# A minibinder for the Clostridia Coat F domain protein

The target is the Coat F domain protein from Clostridia.

Target sequence: MKTLSDRDIAFSLLNSLKLQATALTNLVLESTNNALRREAMSVLNRVFDHQKQIFDFLSQKGWYPVEMAKQEDITKAQRDVQTIQNNIQMVSM

Starting binder sequence: SQEEKDRAAREALRSIQAFIAAKAAGDEEAAQEAEERFYEASDELGDDDPRSRQALLILLDELKNYL

The two are predicted to dock like this:
Amino acid sequence: MKTLSDRDIAFSLLNSLKLQATALTNLVLESTNNALRREAMSVLNRVFDHQKQIFDFLSQKGWYPVEMAKQEDITKAQRDVQTIQNNIQMVSM
Amino acid sequence: SQEEKDRAAREALRSIQAFIAAKAAGDEEAAQEAEERFYEASDELGDDDPRSRQALLILLDELKNYL
């Protein structure tokens, strides 16, 4: 029998919210029904808010390795943005 | 009518939200009831909006596999 820690529960919930956000984004993009699209957007926003709450909890507890993920991801994102900008300039007339 | 389709689409999504809440509470009876309401609403939405219906089905299927 396996006992789940608060850390394990928080990570499981975070993964569930990520899945929900991804699937809801697809629902929004596929929706040709405006009422569904509006409600799906509202649900998606609440999922984002909830995900942020769980993320902040993990960060405050030191259970999410923020230093490793954030700095390396930020550096890569900066390079990716620069590459895109360079490519746009190369094809511009 | 468009009102009926709008209601069915919204009910399908709200049923998925109820399914999530029921699973989080460990209430399997409520989860089954929410799933039944989803399929009823999805059927009522029917062929008129196959893209939205398919996306709703995918959302429920993914949640059932995960939760």
């Amino acid at each position: 029998m396996k006992t789940l820690s608060d850390r394990d529960i928080a990570f499981s919930l975070l993964n569930s919210l990520k899945l929900q956000a991804t699937a809801l984004t697809n629902l929004v993009l596929e929706s040709t029904n405006n009422a569904l699209r509006r409600e799906a957007m509202s649900v998606l926003n609440r999922v984002f808010d909830h995900q942020k709450q769980i993320f902040d909890f993990l960060s405050q507890k030191g259970w999410y390795p923020v230093e490793m993920a954030k700095q390396e991801d930020i550096t890569k994102a900066q390079r990716d943005v620069q590459t895109i900008q360079n490519n746009i300039q190369m094809v511009s007339m | 009518s468009q009102e009926e389709k709008d209601r069915a689409a919204r009910e399908a999504l709200r049923s998925i939200q109820a399914f999530i809440a029921a699973k989080a509470a460990g209430d399997e009876e409520a989860a089954q009831e929410a799933e039944e309401r989803f399929y009823e609403a999805s059927d009522e939405l029917g062929d008129d909006d196959p893209r939205s219906r398919q996306a709703l089905l995918i959302l429920l299927d993914e949640l059932k596999n995960y939760l």

Nothing here rests on a binding measurement; every structure and every outcome is a prediction.

## Helices 1 and 3 of the binder

The first variant swaps binder Ser52 to Gly and Leu63 to Met, and it comes out behind the starting design in the prediction. Both sit on helix 3, where Ser52 hydrogen bonds to the backbone of target Thr32, in a loop, and Leu63 grazes target Leu19 and Gln20. The variant cannot be placed reliably on the target, so neither swap can be singled out, and the starting design stays.

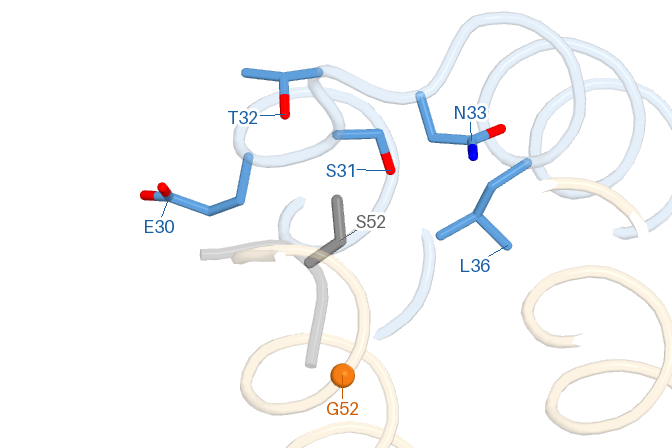
Binder Ser52 to Gly, overlaid on the earlier pose near target Ser31, Thr32 and Asn33, with the old side chain in gray, the new residue in orange and the target's residues in blue. Each close-up shows one of several predicted models, with close polar atoms joined by dashes; some don't hold up in repeat predictions, and the text doesn't count them.

Changing Ile16 to Val and Ser52 to Gln is predicted to strengthen binding. Gln52 keeps the bond to the target's Thr32 backbone, adds hydrogen bonds to the Thr32 side chain and Asn33 backbone, and lies against Ser31 and Leu36. Binder position 16, on helix 1, has no lasting contact either way, so the longer amide is the likelier source of the gain. Although binder Arg14 loses its salt bridge to target Glu39, this becomes the best design so far.

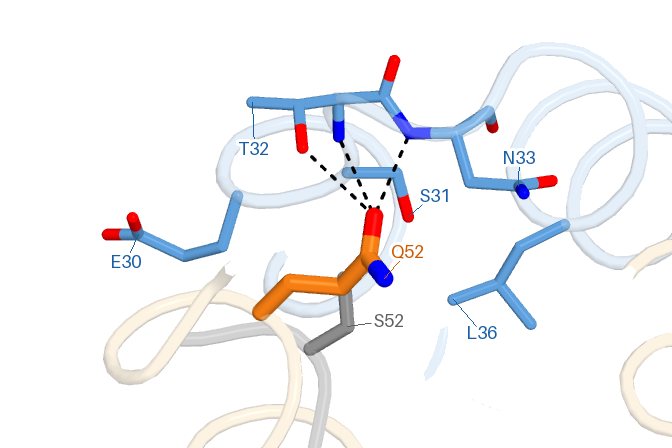
Binder Ser52 to Gln, beside target Glu30 through Asn33 and Leu36.

Gln17 to Met, Leu59 to Phe and Leu63 to Met together are predicted to destabilize the complex severely. The original residues all meet helical parts of the target: Gln17 at its Val43, Leu59 at its Ala23 and Leu24, and Leu63 at its Leu19 and Gln20. No dependable arrangement emerges afterward. A phenyl ring may be too bulky at position 59, but the swaps cannot be separated, and none is kept.

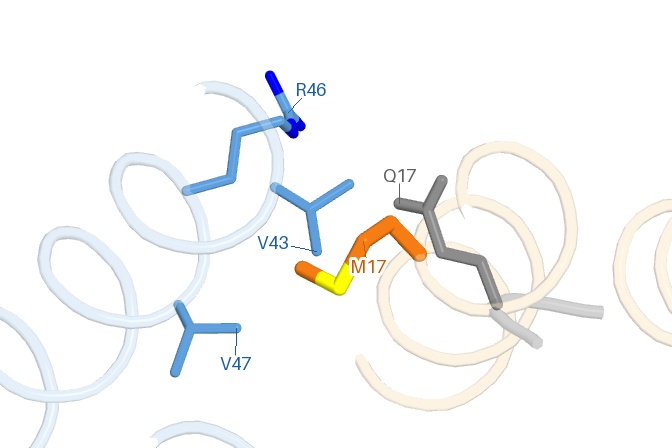
Binder Gln17 to Met, with target Val43, Arg46 and Val47.

A variant with Leu13 to Arg and Tyr66 to Leu falls far behind in the prediction. On helix 1, Leu13 nestles against target Glu39, Ala40 and Val43, while Tyr66, at the end of helix 3, covers target Ser16 and Leu19. The new binding geometry is unresolved. Arginine plausibly puts a charge on a largely nonpolar patch, despite the nearby glutamate, and losing the aromatic ring may add to the cost.

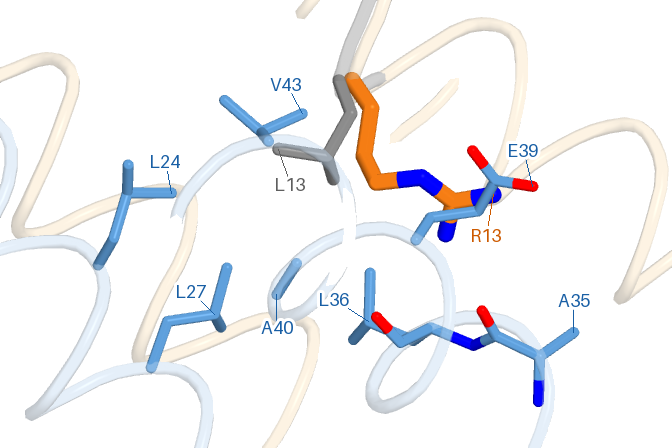
Binder Leu13 to Arg, overlaid on the earlier pose among target Leu27, Leu36, Glu39, Ala40 and Val43.

Swapping Gln52 to Gly, Leu63 to Ile and Leu67 to Phe is predicted to stabilize the complex, and all three carry forward. Gly52 gives up the glutamine's hydrogen bonds, but binder Asp49 now reaches target Ser31 and bonds to the backbone of Thr32 and Asn33. Removing the side chain may let the aspartate take over that loop. Ile63 retains contact with target Gln20, and Phe67 finds no steady partner where leucine brushed target Ser16.

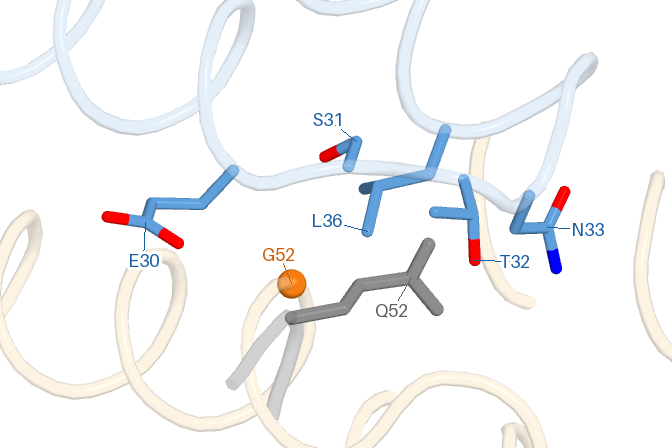
Binder Gln52 to Gly, facing target Ser31, Thr32, Asn33 and Leu36.

Shortening both Ile20 and Leu56 to Val is predicted to weaken binding. The partners are unchanged: binder position 20 still meets target Gln20, and position 56 still meets target Leu27 and Leu36. The contacts alone therefore do not explain the loss, though valine, a carbon smaller, may fill these spaces less snugly.

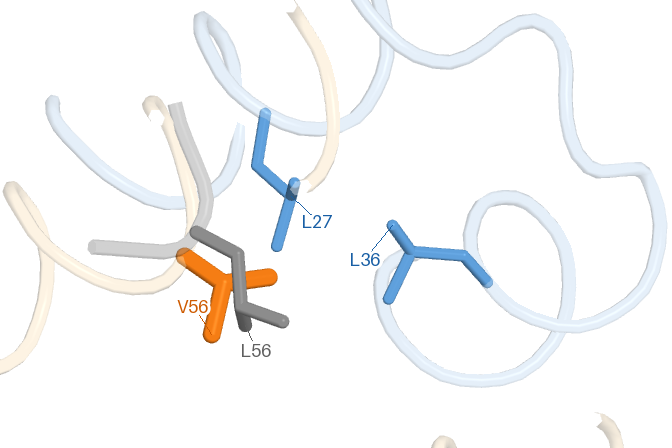
Binder Leu56 to Val, against target Leu27 and Leu36.

With Gln17 to Glu and Ile20 to Ser, the prediction puts the variant far behind the best design so far. These helix 1 residues had rested on target Val43 and Gln20, respectively, and the altered binder has no trustworthy placement. A negative charge beside valine and a small hydroxyl group in place of a hydrocarbon chain probably make this face too polar.

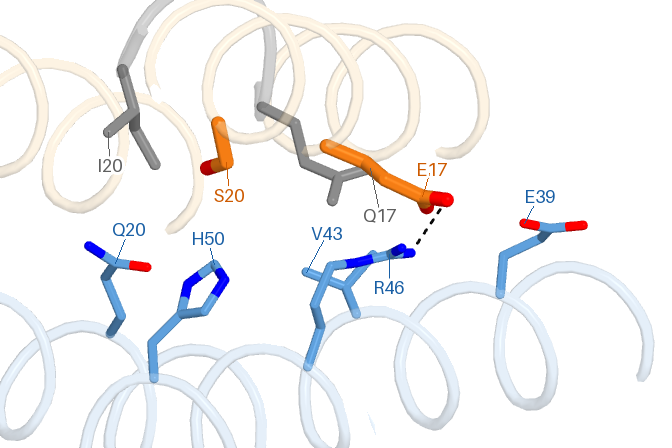
Binder Gln17 to Glu and Ile20 to Ser, near target Gln20, Val43 and Arg46.

## The target's loop and its flanking helices

Replacing binder Gln2 with Ser and Asp49 with Tyr is predicted to weaken binding greatly. Gln2 only skims target Asn33, whereas Asp49, in the loop before helix 3, hydrogen bonds to target Thr32 and the backbone of Asn33. The variant settles into no convincing position. Position 49 is the stronger suspect, since a compact carboxylate suits backbone NH groups in a way a large phenol cannot easily copy.

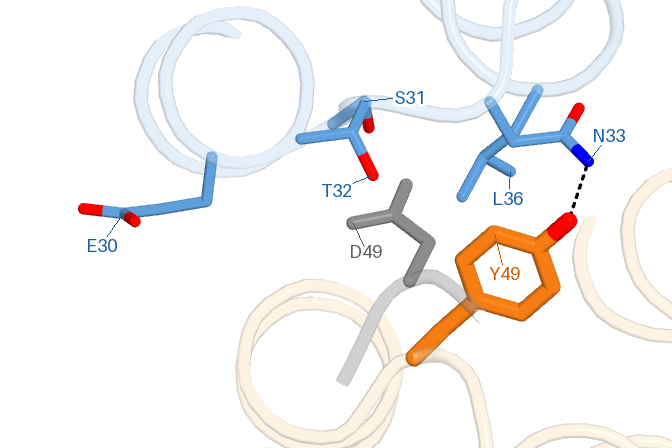
Binder Asp49 to Tyr, beside target Ser31, Thr32 and Asn33.

Gln17 to Tyr with Tyr66 to Phe comes out ahead in the prediction and becomes the best design so far. Tyr17 keeps the contact with target Val43 and extends to Gln20, offering a ring to the former and a hydrogen bond to the latter. Phe66 stays on target Ser16 but loses tyrosine's bonds to Ser12 and its contact with Leu19. Elsewhere, binder Arg14 regains its salt bridge to target Glu39. The contacts point toward Tyr17 as the useful swap, without isolating it.

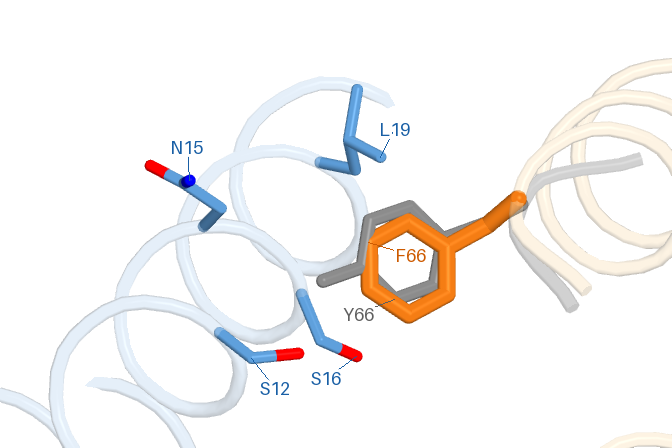
Binder Tyr66 to Phe, with target Ser12, Asn15, Ser16 and Leu19.

In the binder's loop, Asp48 to Leu and Asp49 to Gln are predicted to destabilize the complex sharply. Asp48 had hydrogen bonded to target Asn33, next to Asp49's hold on target Ser31 through Asn33. Leucine's side chain cannot form such a bond, and glutamine is longer than aspartate and uncharged. The new contacts are uncertain, but the result suggests that this short acidic pair helps anchor the binder.

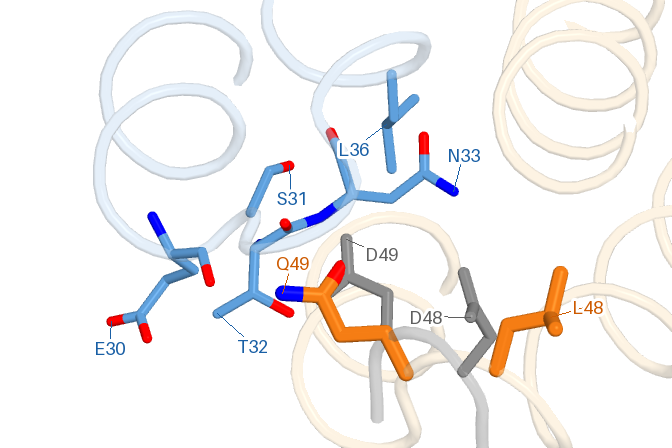
Binder Asp48 to Leu and Asp49 to Gln, overlaid on the earlier pose by target Glu30 through Asn33.

Taking Gly52 back to Gln while swapping Glu62 to Met leaves the variant behind in the prediction. Gln52 again bonds to the backbone of target Thr32 and Asn33, and Met62 leans on target Leu19 and Ala23, where glutamate hardly reached Leu19. However, binder Asp48 loses its bond to target Asn33, and Asp49 loses its Ser31 contact and its bond to the Thr32 backbone. Glutamine may be competing with the aspartates for the same loop.

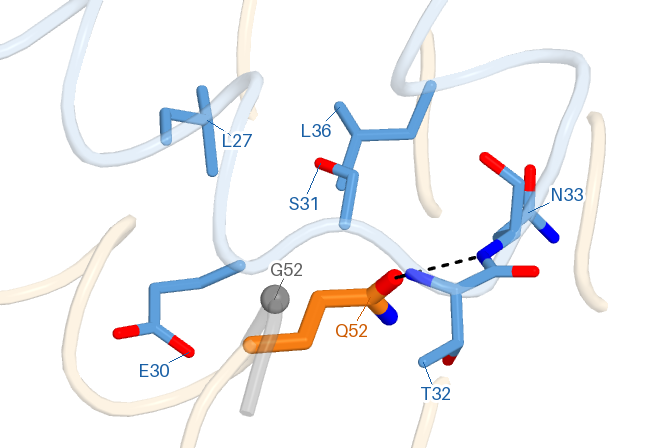
Binder Gly52 to Gln, with target Leu27, Glu30 through Asn33, and Leu36.

Ala9 to Phe combined with Leu45 to Val is predicted to weaken binding by a wide margin. Ala9, on helix 1, sets its methyl group against target Leu36, and Leu45, on helix 2, lightly contacts target Asn33 and Leu36. No reliable complex is modelled for the variant. There is probably too little room for a ring at position 9, although valine, a poorer helix former, could also unsettle helix 2.

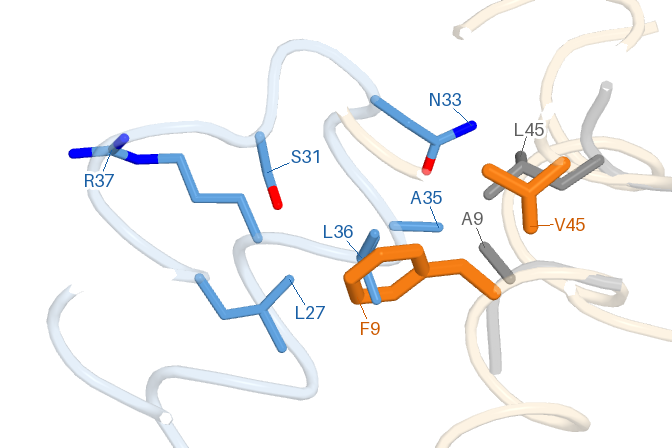
Binder Ala9 to Phe and Leu45 to Val, overlaid on the earlier pose near target Asn33, Ala35 and Leu36.

When Arg10 goes to Lys and Arg51 to Ile, the complex is predicted to be strongly destabilized. Lys10 preserves the contact with target Glu39 and adds Ala35. Ile51, near the start of helix 3, still touches target Glu30 but cannot make arginine's salt bridge. Leaving that carboxylate against a hydrocarbon is the most plausible cost, even though binder Asp49 gains a hydrogen bond to target Ser31.

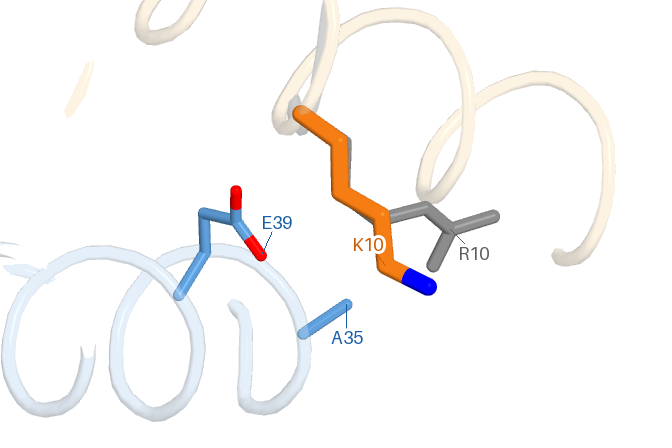
Binder Arg10 to Lys, next to target Ala35 and Glu39.

## The target's helical face

The variant carrying binder Leu13 to Phe and Phe66 to Ser comes out behind in the prediction. Phe13 keeps leucine's contacts with target Leu27, Glu39, Ala40 and Val43 and spreads onto Leu24 and Leu36. Ser66, meanwhile, loses the ring's contact with target Ser16 and finds no steady replacement. Releasing the end of helix 3 may outweigh the broader coverage, or Phe13 may itself crowd its site.

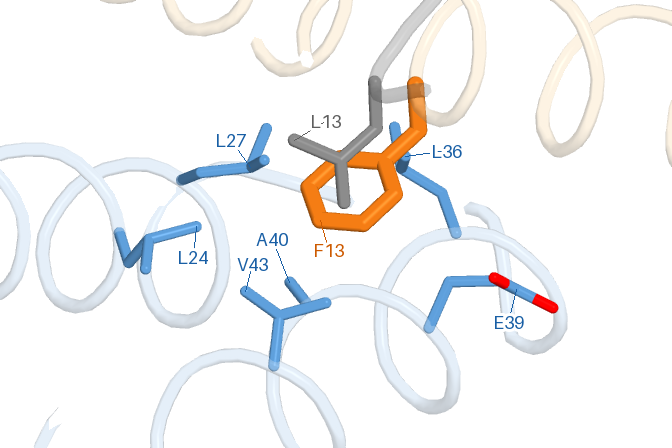
Binder Leu13 to Phe, among target Leu24, Leu27, Leu36, Glu39, Ala40 and Val43.

On helix 1, Tyr17 to Met and Ala24 to Glu are predicted to strengthen binding, and both are kept. Met17 stays against target Val43 but gives up tyrosine's hydrogen bond to Gln20. Glu24 just reaches target Leu13, Ser16 and Gln20, where alanine had no lasting contact. Other contacts form as well: binder Leu13 with target Leu36, binder Ile20 with target Gln20, and binder Glu62 with target Leu19. Flexible methionine may let the helices seat better, though Glu24 could contribute too.

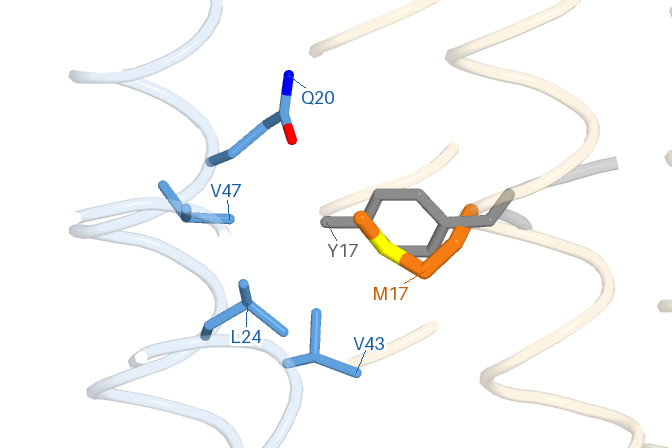
Binder Tyr17 to Met, with target Gln20, Leu24, Val43 and Val47.

Swapping Leu59 to Phe and Ile63 to Met is predicted to destabilize the complex badly. Leu59 had rested on target Ala23 and Ile63 on target Leu19, and the variant has no well-defined position on the target. Phe59 and Met63 also accompanied Met17 in the earlier triple swap, which suggests that they accounted for that loss. The ring may wedge the helices apart, or methionine may fit less well than a branched side chain.

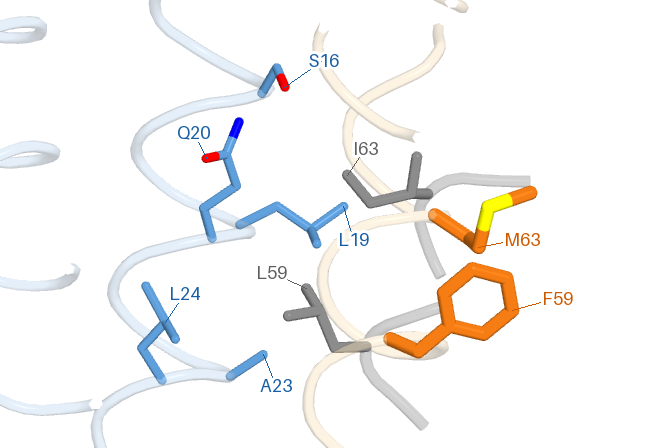
Binder Leu59 to Phe and Ile63 to Met, overlaid on the earlier pose by target Leu19, Gln20, Ala23 and Leu24.

## The whole interface

The best design overall is the variant that brings in Met17 and Glu24, and it comes out far ahead of the start in the prediction, with a confidently modelled interface. It also carries Val16, Gly52, Ile63, Phe66 and Phe67.

Final binder sequence: SQEEKDRAAREALRSVMAFIAAKEAGDEEAAQEAEERFYEASDELGDDDPRGRQALLILLDEIKNFF

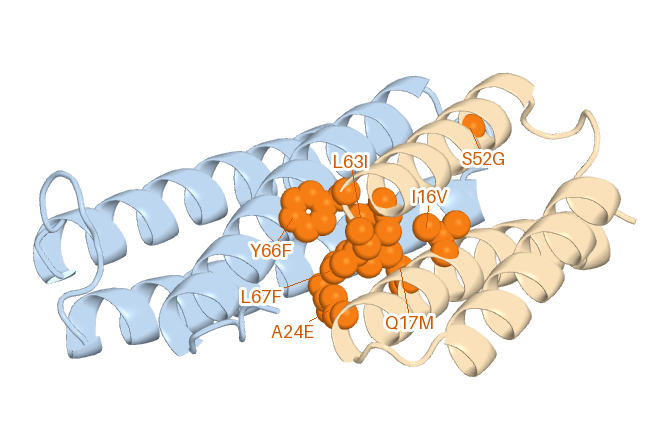
The final complex, with the target in pale blue, the binder in pale orange and the side chains that differ from the start as orange spheres.

Every variant combines swaps, so the preferences at single positions are inferences. At the target's Ser31 to Asn33 loop, the predictions favor short hydrogen bond acceptors, namely binder Asp48 and Asp49, with Asp6 also bonding to target Asn33. Once the loop aspartates are engaged, glycine at binder position 52 seems to suit them better than glutamine. The target's glutamates appear to want positive partners, binder Arg51 for Glu30 above all, while Arg10 and Arg14 flank target Glu39.

Across the target's helices, the predictions favor nonpolar side chains of matched size. Binder Ala9, Leu13 and Leu56 cover the patch around target Leu27 and Leu36, and Met17 lies on target Val43. Farther along, binder Ile20 meets target Gln20, Leu59 meets target Ala23, and Ile63 and an aromatic residue at 66 cover the region of target Ser16 and Leu19.

The predictions disfavor variants that replace the binder's loop aspartates or Arg51, put charge at 13 or 17, or shrink the side chains at 20, 56 or 66. Extra bulk is no safe substitute for fit, since every variant with phenylalanine at 9, 13 or 59 comes out behind, as does every one with methionine at 63.